Engineer: The target is a cyclic nucleotide-binding domain-containing protein from the PVC group, possibly just one domain of it.

Target sequence: MPSINLFRNHTEFDRFDAGATIFAKGDPGDSMYAIKDGEVDIVVGETVLETLGPGSIFGELALIDSNVRSASARARTACEIVPIDERRFTFLVQQTPMFALQVMKVLAQRLRRNTPGH

Starting minibinder: DENYYLHERFVIKDPKLGFSLTIEIFPSKEGGIKVRFKVNGKEFEVFFDKENKEDIEALIEVLEDLIELAEEDGDYELVERIEKALEKLRQ

A model of the two together, with the target as the first chain:
């Protein structure tokens, strides 16, 4: 199911050309990101784990937990990306139920993806 | 005064990815639904207006996704608890 694009009309964003690295695994991270437009690959080693489109969020674990990127993010197409630091994240979660639900959904999917078979 | 529709804690066993997520859903005294989630000691609380049907349906969809996770794990007690939470949200 495609995510609702809460940032579709957002006017402040960063641009990345196709093929650009947004961040690399192991980098320090103090922000997460939302995709306003374009597609982003989440990559570990040579493997693309996931391709994300407009309305998706990524990079949340560095912000919430470890301050270290657990995967690389690479623009698959030209992208418009909204950075969300900790202060803005806290505000959005508290004030925007749809954003909070999107965060819960992403976190729940991370649990499922990282739980091996029994 | 907290009468939970749902109180569950999810933990990733891989310490390199290490986070825990606690989800608490309960009725608000002001007439609505509160969702509190806790991620590694950080706590966030969000109010859902019962009259905002889009938001309530989105919350229901998240719980349905959690049921899929629980079914894949064979945790049918968790499935039952989430289904009871859904019944209360749909009232």
């Amino acid at each position: 199911m495609p995510s609702i694009n809460l940032f579709r009309n957002h006017t402040e964003f960063d641009r990345f050309d196709a093929g650009a690295t947004i961040f690399a695994k192991g980098d320090p991270g103090d922000s997460m990101y939302a995709i306003k437009d374009g597609e982003v690959d989440i990559v570990v080693g040579e493997t693309v784990l996931e391709t994300l489109g407009p309305g998706s969020i990524f990079g949340e674990l560095a912000l919430i937990d470890s301050n270290v990127r657990s995967a690389s993010a690479r623009a698959r197409t030209a992208c418009e990306i909204v950075p969300i630091d900790e202060r803005r994240f806290t505000f959005l979660v508290q004030q925007t139920p749809m954003f909070a639900l999107q965060v819960m959904k992403v976190l729940a999917q991370r649990l499922r993806r990282n739980t091996p078979g029994h | 005064d907290e009468n939970y529709y749902l109180h569950e804690r999810f933990v990733i066993k891989d310490p390199k990815l290490g986070f825990s997520l606690t989800i608490e859903i309960f009725p608000s005294k002001e007439g609505g639904i509160k969702v509190r989630f806790k991620v590694n000691g950080k706590e966030f609380e969000v109010f859902f207006d019962k009259e905002n049907k889009e938001d309530i349906e989105a919350l229901i969809e998240v719980l349905e996704d959690l049921i899929e996770l629980a079914e894949e794990d064979g945790d049918y007690e968790l499935v039952e608890r989430i289904e009871k939470a859904l019944e209360k949200l749909r009232q």

Analyst: The structures are modelled, so every effect on binding is a prediction rather than a measurement.

Engineer: The first round combines L21Y, F48H and E54Q. Binder Leu21 rests against target Leu107 and Leu111, Phe48 against target Pro97 and Leu101, and Glu54 grazes target Met98. Does this variant bind more tightly or more loosely than the start?

Analyst: Far more loosely, by prediction, with no reliable placement on the target. Putting polar groups into two greasy contacts may be the cause, but the mutations can't be judged separately. The start remains the working design.

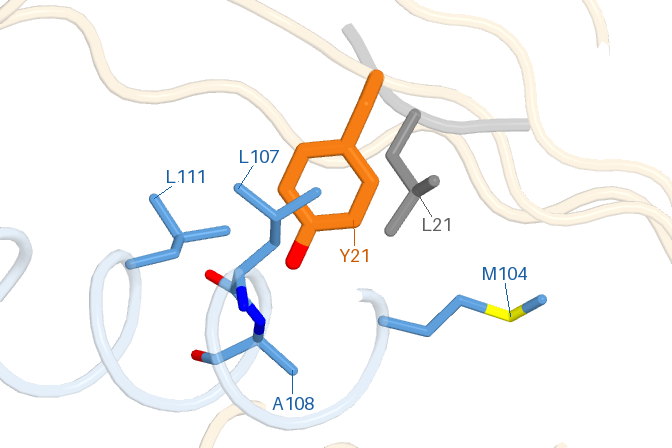
L21Y near target Met104, Leu107, Ala108 and Leu111, with the old side chain gray, the new one orange and target residues blue. Throughout, dashed lines are the polar contacts of just the one model drawn; the description keeps to bonds found in a majority of the models.

Engineer: Binder Leu17, in a loop, only brushes target Asp65 and Ser70. True or false: L17K would favor binding.

Analyst: True, as modelled, and L17K is carried forward. Lys17 makes no lasting contact, while binder Phe10 and Val46 lose touch with target Leu111 and Val93, respectively. The contacts don't explain the gain.

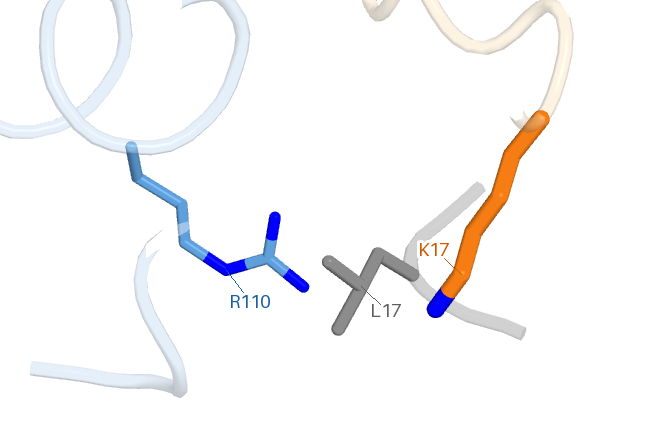
L17K near target Arg110, with the old binder laid onto the new pose.

Engineer: Ala58, on the binder's first helix, sits against target Met98. Would A58F change binding?

Analyst: Yes, it is predicted to weaken it, so alanine stays. The ring reaches target Ile4, Met98 and Leu101, but binder Val62 loses Leu101. The extra bulk probably disturbs the neighboring fit.

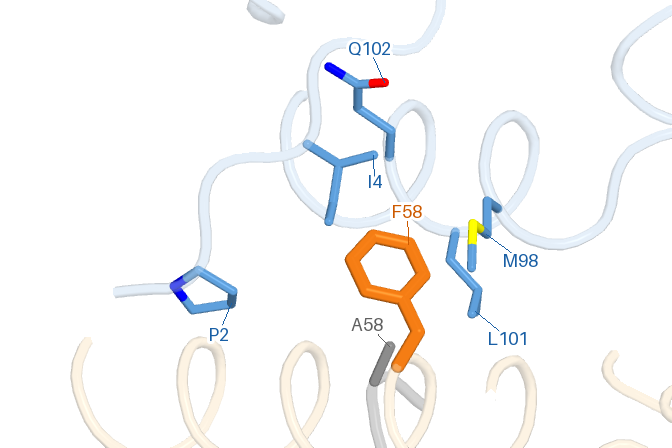
A58F among target Ile4, Met98 and Leu101.

Engineer: Binder loop residue Glu51 has no regular partner on the target. If built, would E51S beat the working design?

Analyst: Probably not; they come out even, and Glu51 stays. Serine finds no partner either, so this position seems to lie outside the interface.

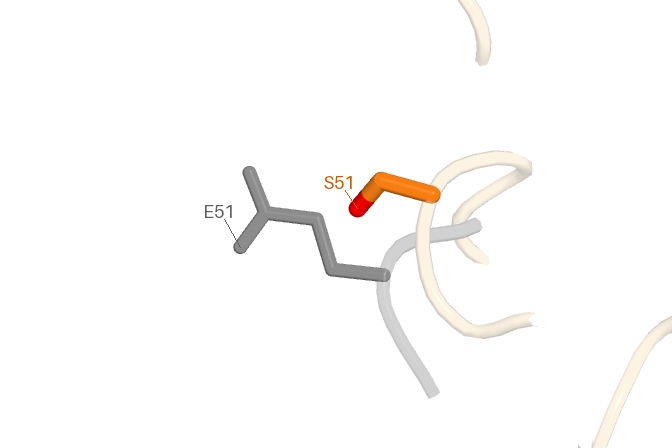
E51S, with no target residue close enough to draw.

Engineer: Lys13, on the binder's first strand, grazes target Leu111. Is K13S a stronger binder?

Analyst: No, it is expected to bind about as well, and isn't kept. Serine only skims target Leu111 and Arg112, suggesting a peripheral position. Binder Lys42 picks up target Ile64 without apparent benefit.

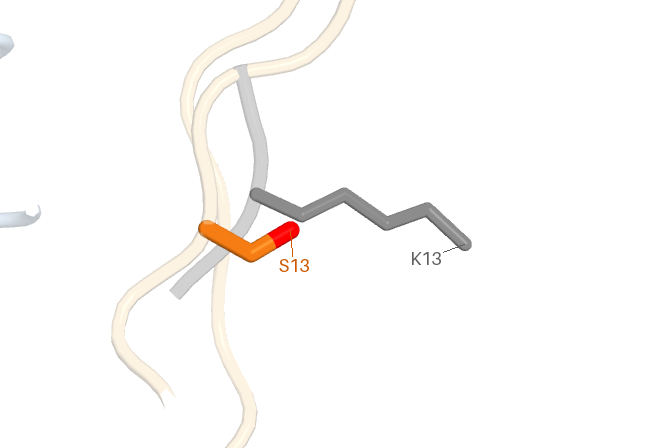
K13S, with no target residue near enough to show.

Engineer: Phe19, on the binder's second strand, lies against target Asp65 and Leu111. Would F19V lose grip?

Analyst: No, the computed grip stays about the same, and Phe19 remains. Valine gives up Asp65 but holds Leu111, so a smaller nonpolar side chain seems sufficient in this design.

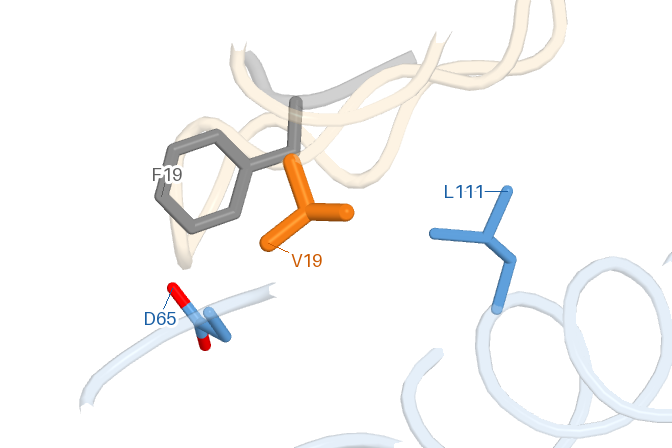
F19V beside target Asp65 and Leu111.

Engineer: Leu69, on the binder's first helix, meets target Ala108 and Arg112. Does L69F bind more tightly or more loosely?

Analyst: More loosely in the prediction, so leucine stays. Phenylalanine keeps Arg112 but trades Ala108 for Leu111, and binder Asp55 loses target Pro97. The rigid ring may fit less well against the target's helix.

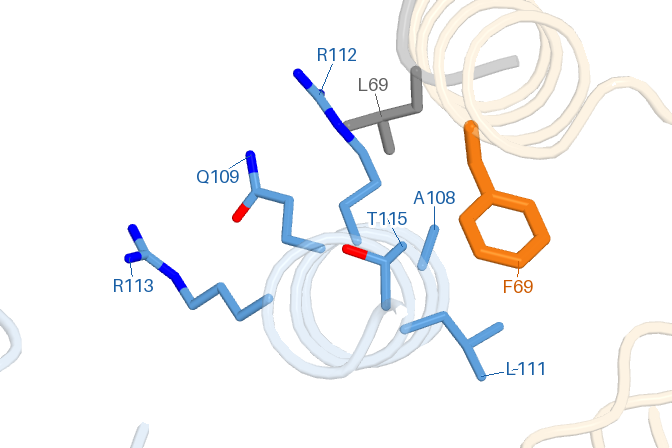
L69F near target Ala108, Leu111 and Arg112.

Engineer: Next come A58V, L59I and L78F. Binder Ala58 touches target Met98, Leu59 touches target Leu101, and Leu78, on the second helix, has no lasting target contact. True or false: together they would favor binding.

Analyst: False; predicted binding falls sharply, no dependable pose emerges, and all are discarded. Valine and isoleucine branch near the backbone, which could strain the helix, and phenylalanine could crowd the binder's own fold. None is tested alone.

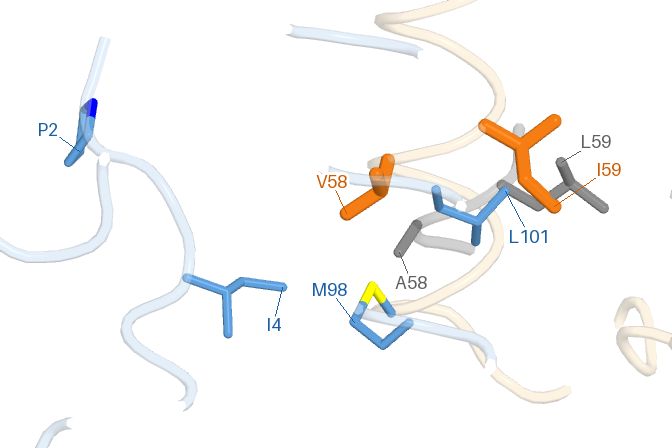
A58V and L59I near target Ile4, Met98 and Leu101.

Engineer: Glu61, on the binder's first helix, leans on target Met1 and hydrogen-bonds to its backbone. Would E61K bind any differently?

Analyst: Essentially no differently, as computed, so Glu61 stays. Lysine lets go of Met1, while binder Asn40 settles against target Asp65. The target's probably mobile terminus seems to offer little.

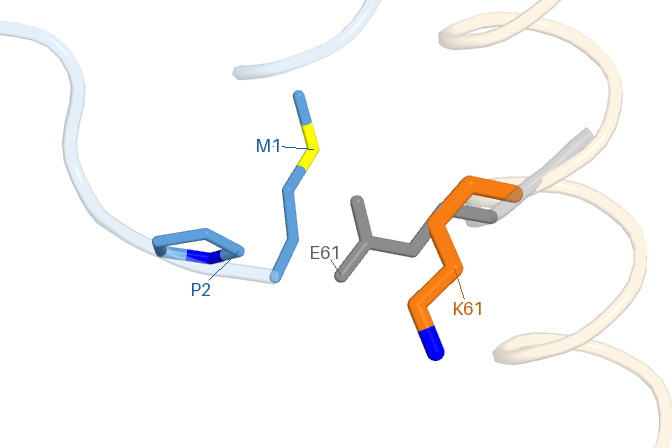
E61K beside target Met1 and Pro2.

Engineer: Consider K42Y, F44Y and E54K. On the binder's fourth strand, Lys42 forms a salt bridge with target Glu86, and Phe44 covers target Phe89 and Val93. Binder Glu54 brushes target Met98. Would this variant beat the working design?

Analyst: Probably not; the prediction is a tie, and nothing is kept. Tyr42 swaps the salt bridge for contact with target Ile64, Tyr44 adds target Thr90, and Lys54 has no stable partner. Gains and losses may cancel.

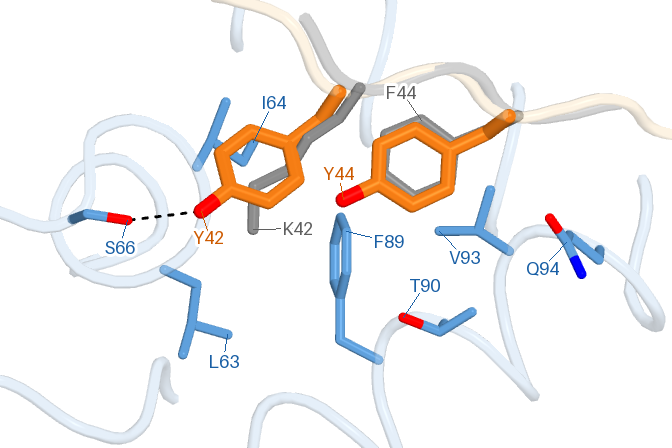
F44Y and K42Y near target Ile64, Phe89, Thr90 and Val93.

Engineer: Asp73, on the binder's first helix, pairs with target Arg112. Is D73S a stronger binder?

Analyst: No, it is modelled as weaker, so aspartate stays. Serine is uncharged and makes no lasting contact. The lost salt bridge probably matters beside this arginine-rich stretch of the target.

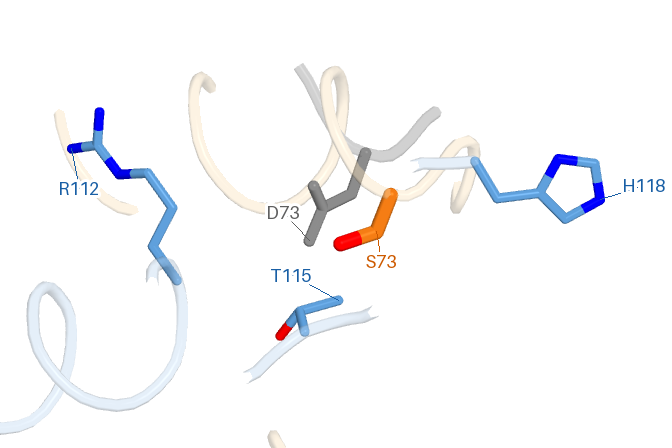
D73S near target Arg112, Thr115 and His118.

Engineer: Asp14, on the binder's first strand, rests on target Leu111. Would D14R lose grip?

Analyst: No, its predicted grip tightens, and D14R joins the working design. Arg14 hydrogen-bonds to the backbone of target Leu111 and lies against Leu111 and Arg113. Binder Lys17 and Leu21 also gain Leu111, and Phe19 gains target Arg110, though binder Asp55 and Val62 lose target Pro97 and Leu101. Arginine's reach and hydrogen bond at the end of the target's helix probably outweigh repulsion from Arg113.

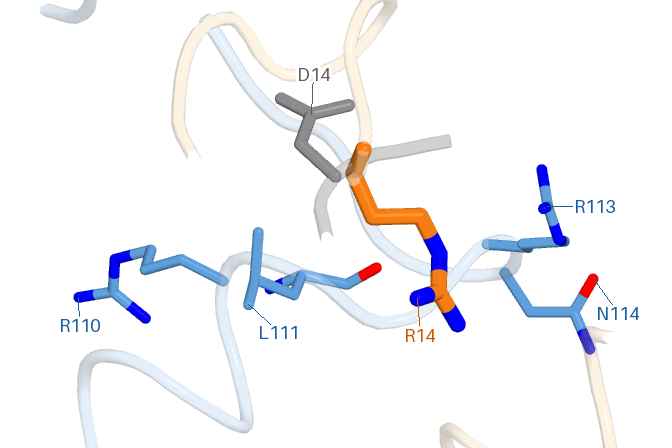
D14R near target Arg110, Leu111, Arg113 and Asn114.

Engineer: Now take S28D, V46T and E80K. Binder Val46, on the fourth strand, contacts target Pro97 and Ala100, while Ser28 and Glu80 have no regular target partners. Is binding tighter or looser?

Analyst: Tighter, by prediction, and all three are carried forward. Thr46 keeps valine's shape and contacts, adds target Val93 and hydrogen-bonds to its backbone. Asp28 and Lys80 stay clear of the target. The new bond is a plausible reason, but this round doesn't isolate it.

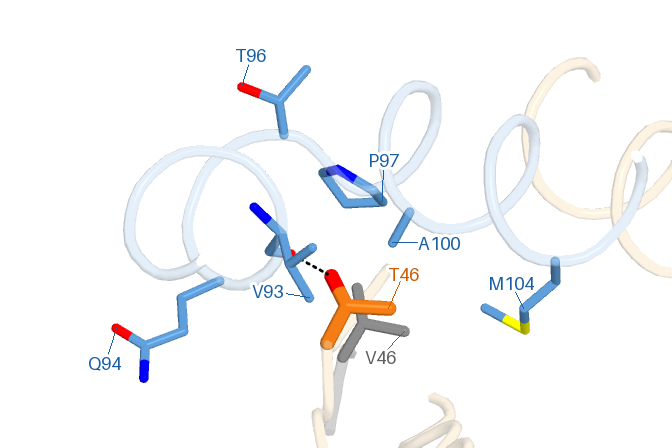
V46T among target Val93, Pro97 and Ala100.

Engineer: The next round has R14V, F19M and F44W. Binder Arg14 bonds to target Leu111's backbone and touches Leu111 and Arg113. Binder Phe19 now meets target Leu61, Leu107, Arg110 and Leu111, and Phe44 meets target Ile64 and Phe89. True or false: these would favor binding.

Analyst: False; they are expected to disfavor it and are dropped. Trp44 adds target Val93 and a hydrogen bond to Thr90. However, Val14 loses the backbone bond, Met19 touches only target Asp65 and Leu111, and binder Ile12 and Lys17 release Leu111. Losses around that leucine may outweigh the gains, though no single mutation can be blamed.

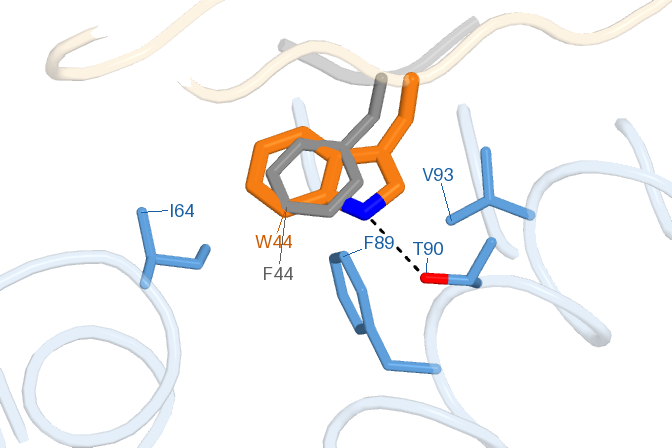
F44W near target Ile64, Phe89, Thr90 and Val93.

Engineer: With binder Phe19 still against target Leu61, Leu107, Arg110 and Leu111, would F19Q bind any differently?

Analyst: Yes, much more weakly in the model, so it is rejected. Gln19 holds only Leu111, and binder Arg14 loses its backbone bond. Since valine is tolerated in an earlier design, polarity in this greasy patch is a likelier problem than size alone.

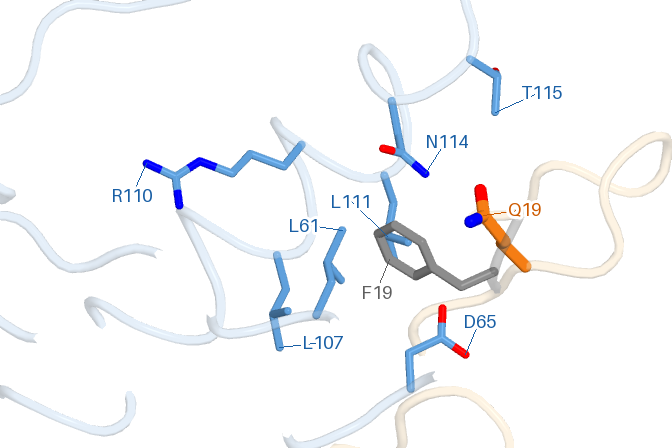
F19Q near target Leu61, Leu107, Arg110 and Leu111.

Engineer: Leu21, on the binder's second strand, nestles against target Leu107, Ala108 and Leu111. If built, would L21N beat the working design?

Analyst: Probably not; it is predicted to fall far short, and leucine stays. Asparagine makes no lasting contact, the binder shifts, and its Arg14 comes off target Leu111. Leu21 looks like a hydrophobic anchor that a polar amide can't replace.

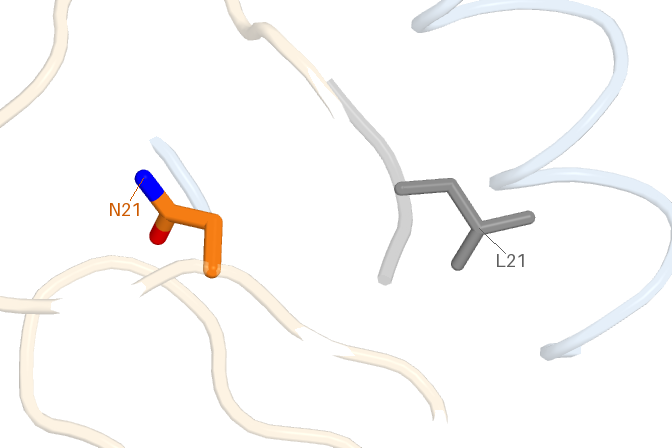
L21N, with the old binder laid onto the new pose and no target residue close enough to draw.

Engineer: Next are K17R, L69H and D73H. Binder Lys17 now touches target Leu111 and bonds to Arg112's backbone. Binder Leu69 meets target Ala108, Leu111 and Arg112, and Asp73 pairs with target Arg113. Is this a stronger binder?

Analyst: No, it is computed to be weaker and isn't adopted. Arg17 and His73 lack steady partners, and His69 retains only target Leu111. That fits the earlier losses at binder positions 69 and 73, though each mutation's share is unknown.

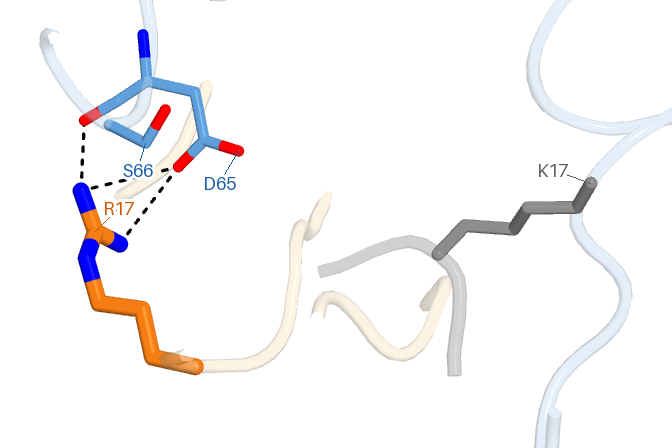
K17R near target Asp65 and Ser66, with the old binder laid onto the new pose.

Engineer: Consider T46I, F47Q and E72Y. Binder Thr46 bonds to target Val93's backbone and touches Val93, Pro97 and Ala100. Binder Phe47 grazes target Pro97, and Glu72 lies against target Arg113, bonding to its backbone. Would the variant lose grip?

Analyst: Yes, its modelled grip loosens, so the working design stands. Ile46 adds target Leu101 and Met104 but can't make the side-chain hydrogen bond. Gln47 still only skims Pro97, and Tyr72 moves to target Thr115 and Pro116, bonding to the latter's backbone. Binder Arg14 also loses its bond to target Leu111. The new contacts apparently don't compensate, but the causes can't be separated.

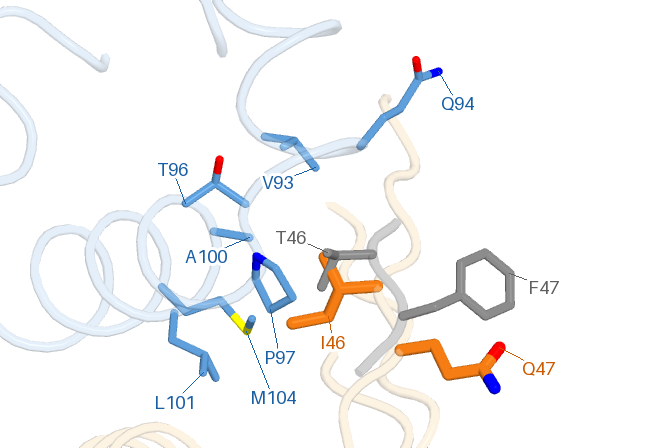
T46I and F47Q near target Val93, Pro97, Ala100, Leu101 and Met104.

Engineer: Binder Asp65, on the first helix, forms salt bridges with target Lys105 and Arg112. Does D65Q bind more tightly or more loosely?

Analyst: Neither; predicted binding is about equal, and aspartate stays. Glutamine only brushes target Lys105, Ala108, Gln109 and Arg112. Binder Glu61 and Glu72 pair with Lys105 and Arg112 instead, which may cushion the loss.

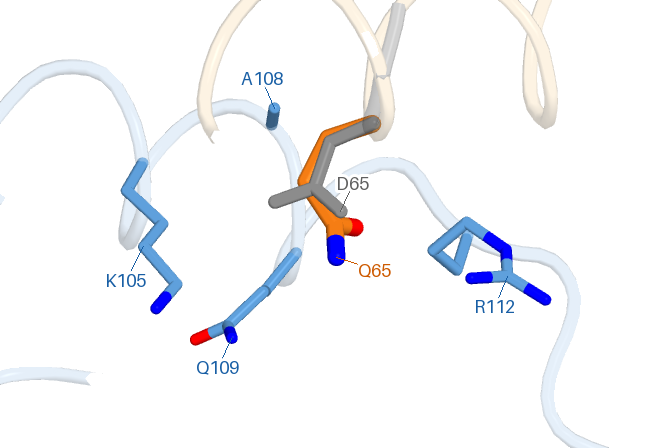
D65Q near target Lys105, Ala108, Gln109 and Arg112.

Engineer: Which design is best overall?

Analyst: The one carrying D14R, L17K, S28D, V46T and E80K. It is predicted to bind far better than the start, with a confidently modelled interface.

Final sequence: DENYYLHERFVIKRPKKGFSLTIEIFPDKEGGIKVRFKVNGKEFETFFDKENKEDIEALIEVLEDLIELAEEDGDYELVKRIEKALEKLRQ

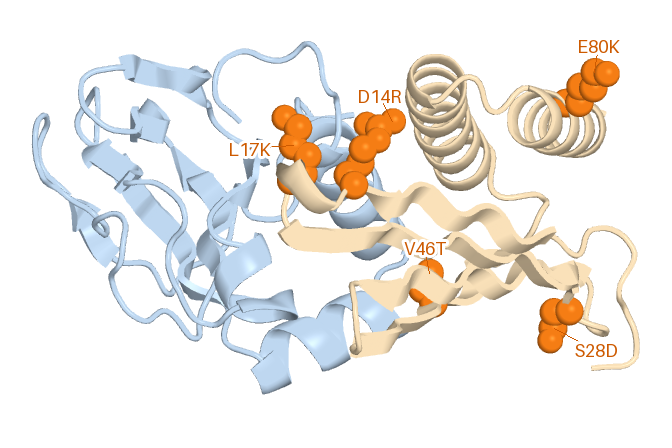
The whole final complex, with the target pale blue, the binder pale orange and side chains that differ from the start as orange spheres.

Engineer: What does this target want from a binder?

Analyst: The predictions favor nonpolar side chains over target Leu107 and Leu111, especially binder Leu21 and Phe19, where polar amides cost heavily. In the model, binder Ile23, Val35 and Phe37 cover target Met104, Phe44 covers Ile64 and Phe89, and Phe48 and Leu59 cover Leu101, though these positions aren't tested individually. On the binder's helix, alanine at 58 and leucine at 69 fare better than phenylalanine.

Around that core, the predictions favor side chains that hydrogen-bond to the target's backbone: binder Arg14 to Leu111, Lys17 to Arg112 and, less certainly, Thr46 to Val93. They also favor acidic residues facing target Arg112 and Arg113, particularly binder Asp73, while the charge on binder Asp65 looks replaceable. They argue against polar groups in the greasy core, bulky rings at those helix positions, and extra contacts gained at the cost of the hold around target Leu111.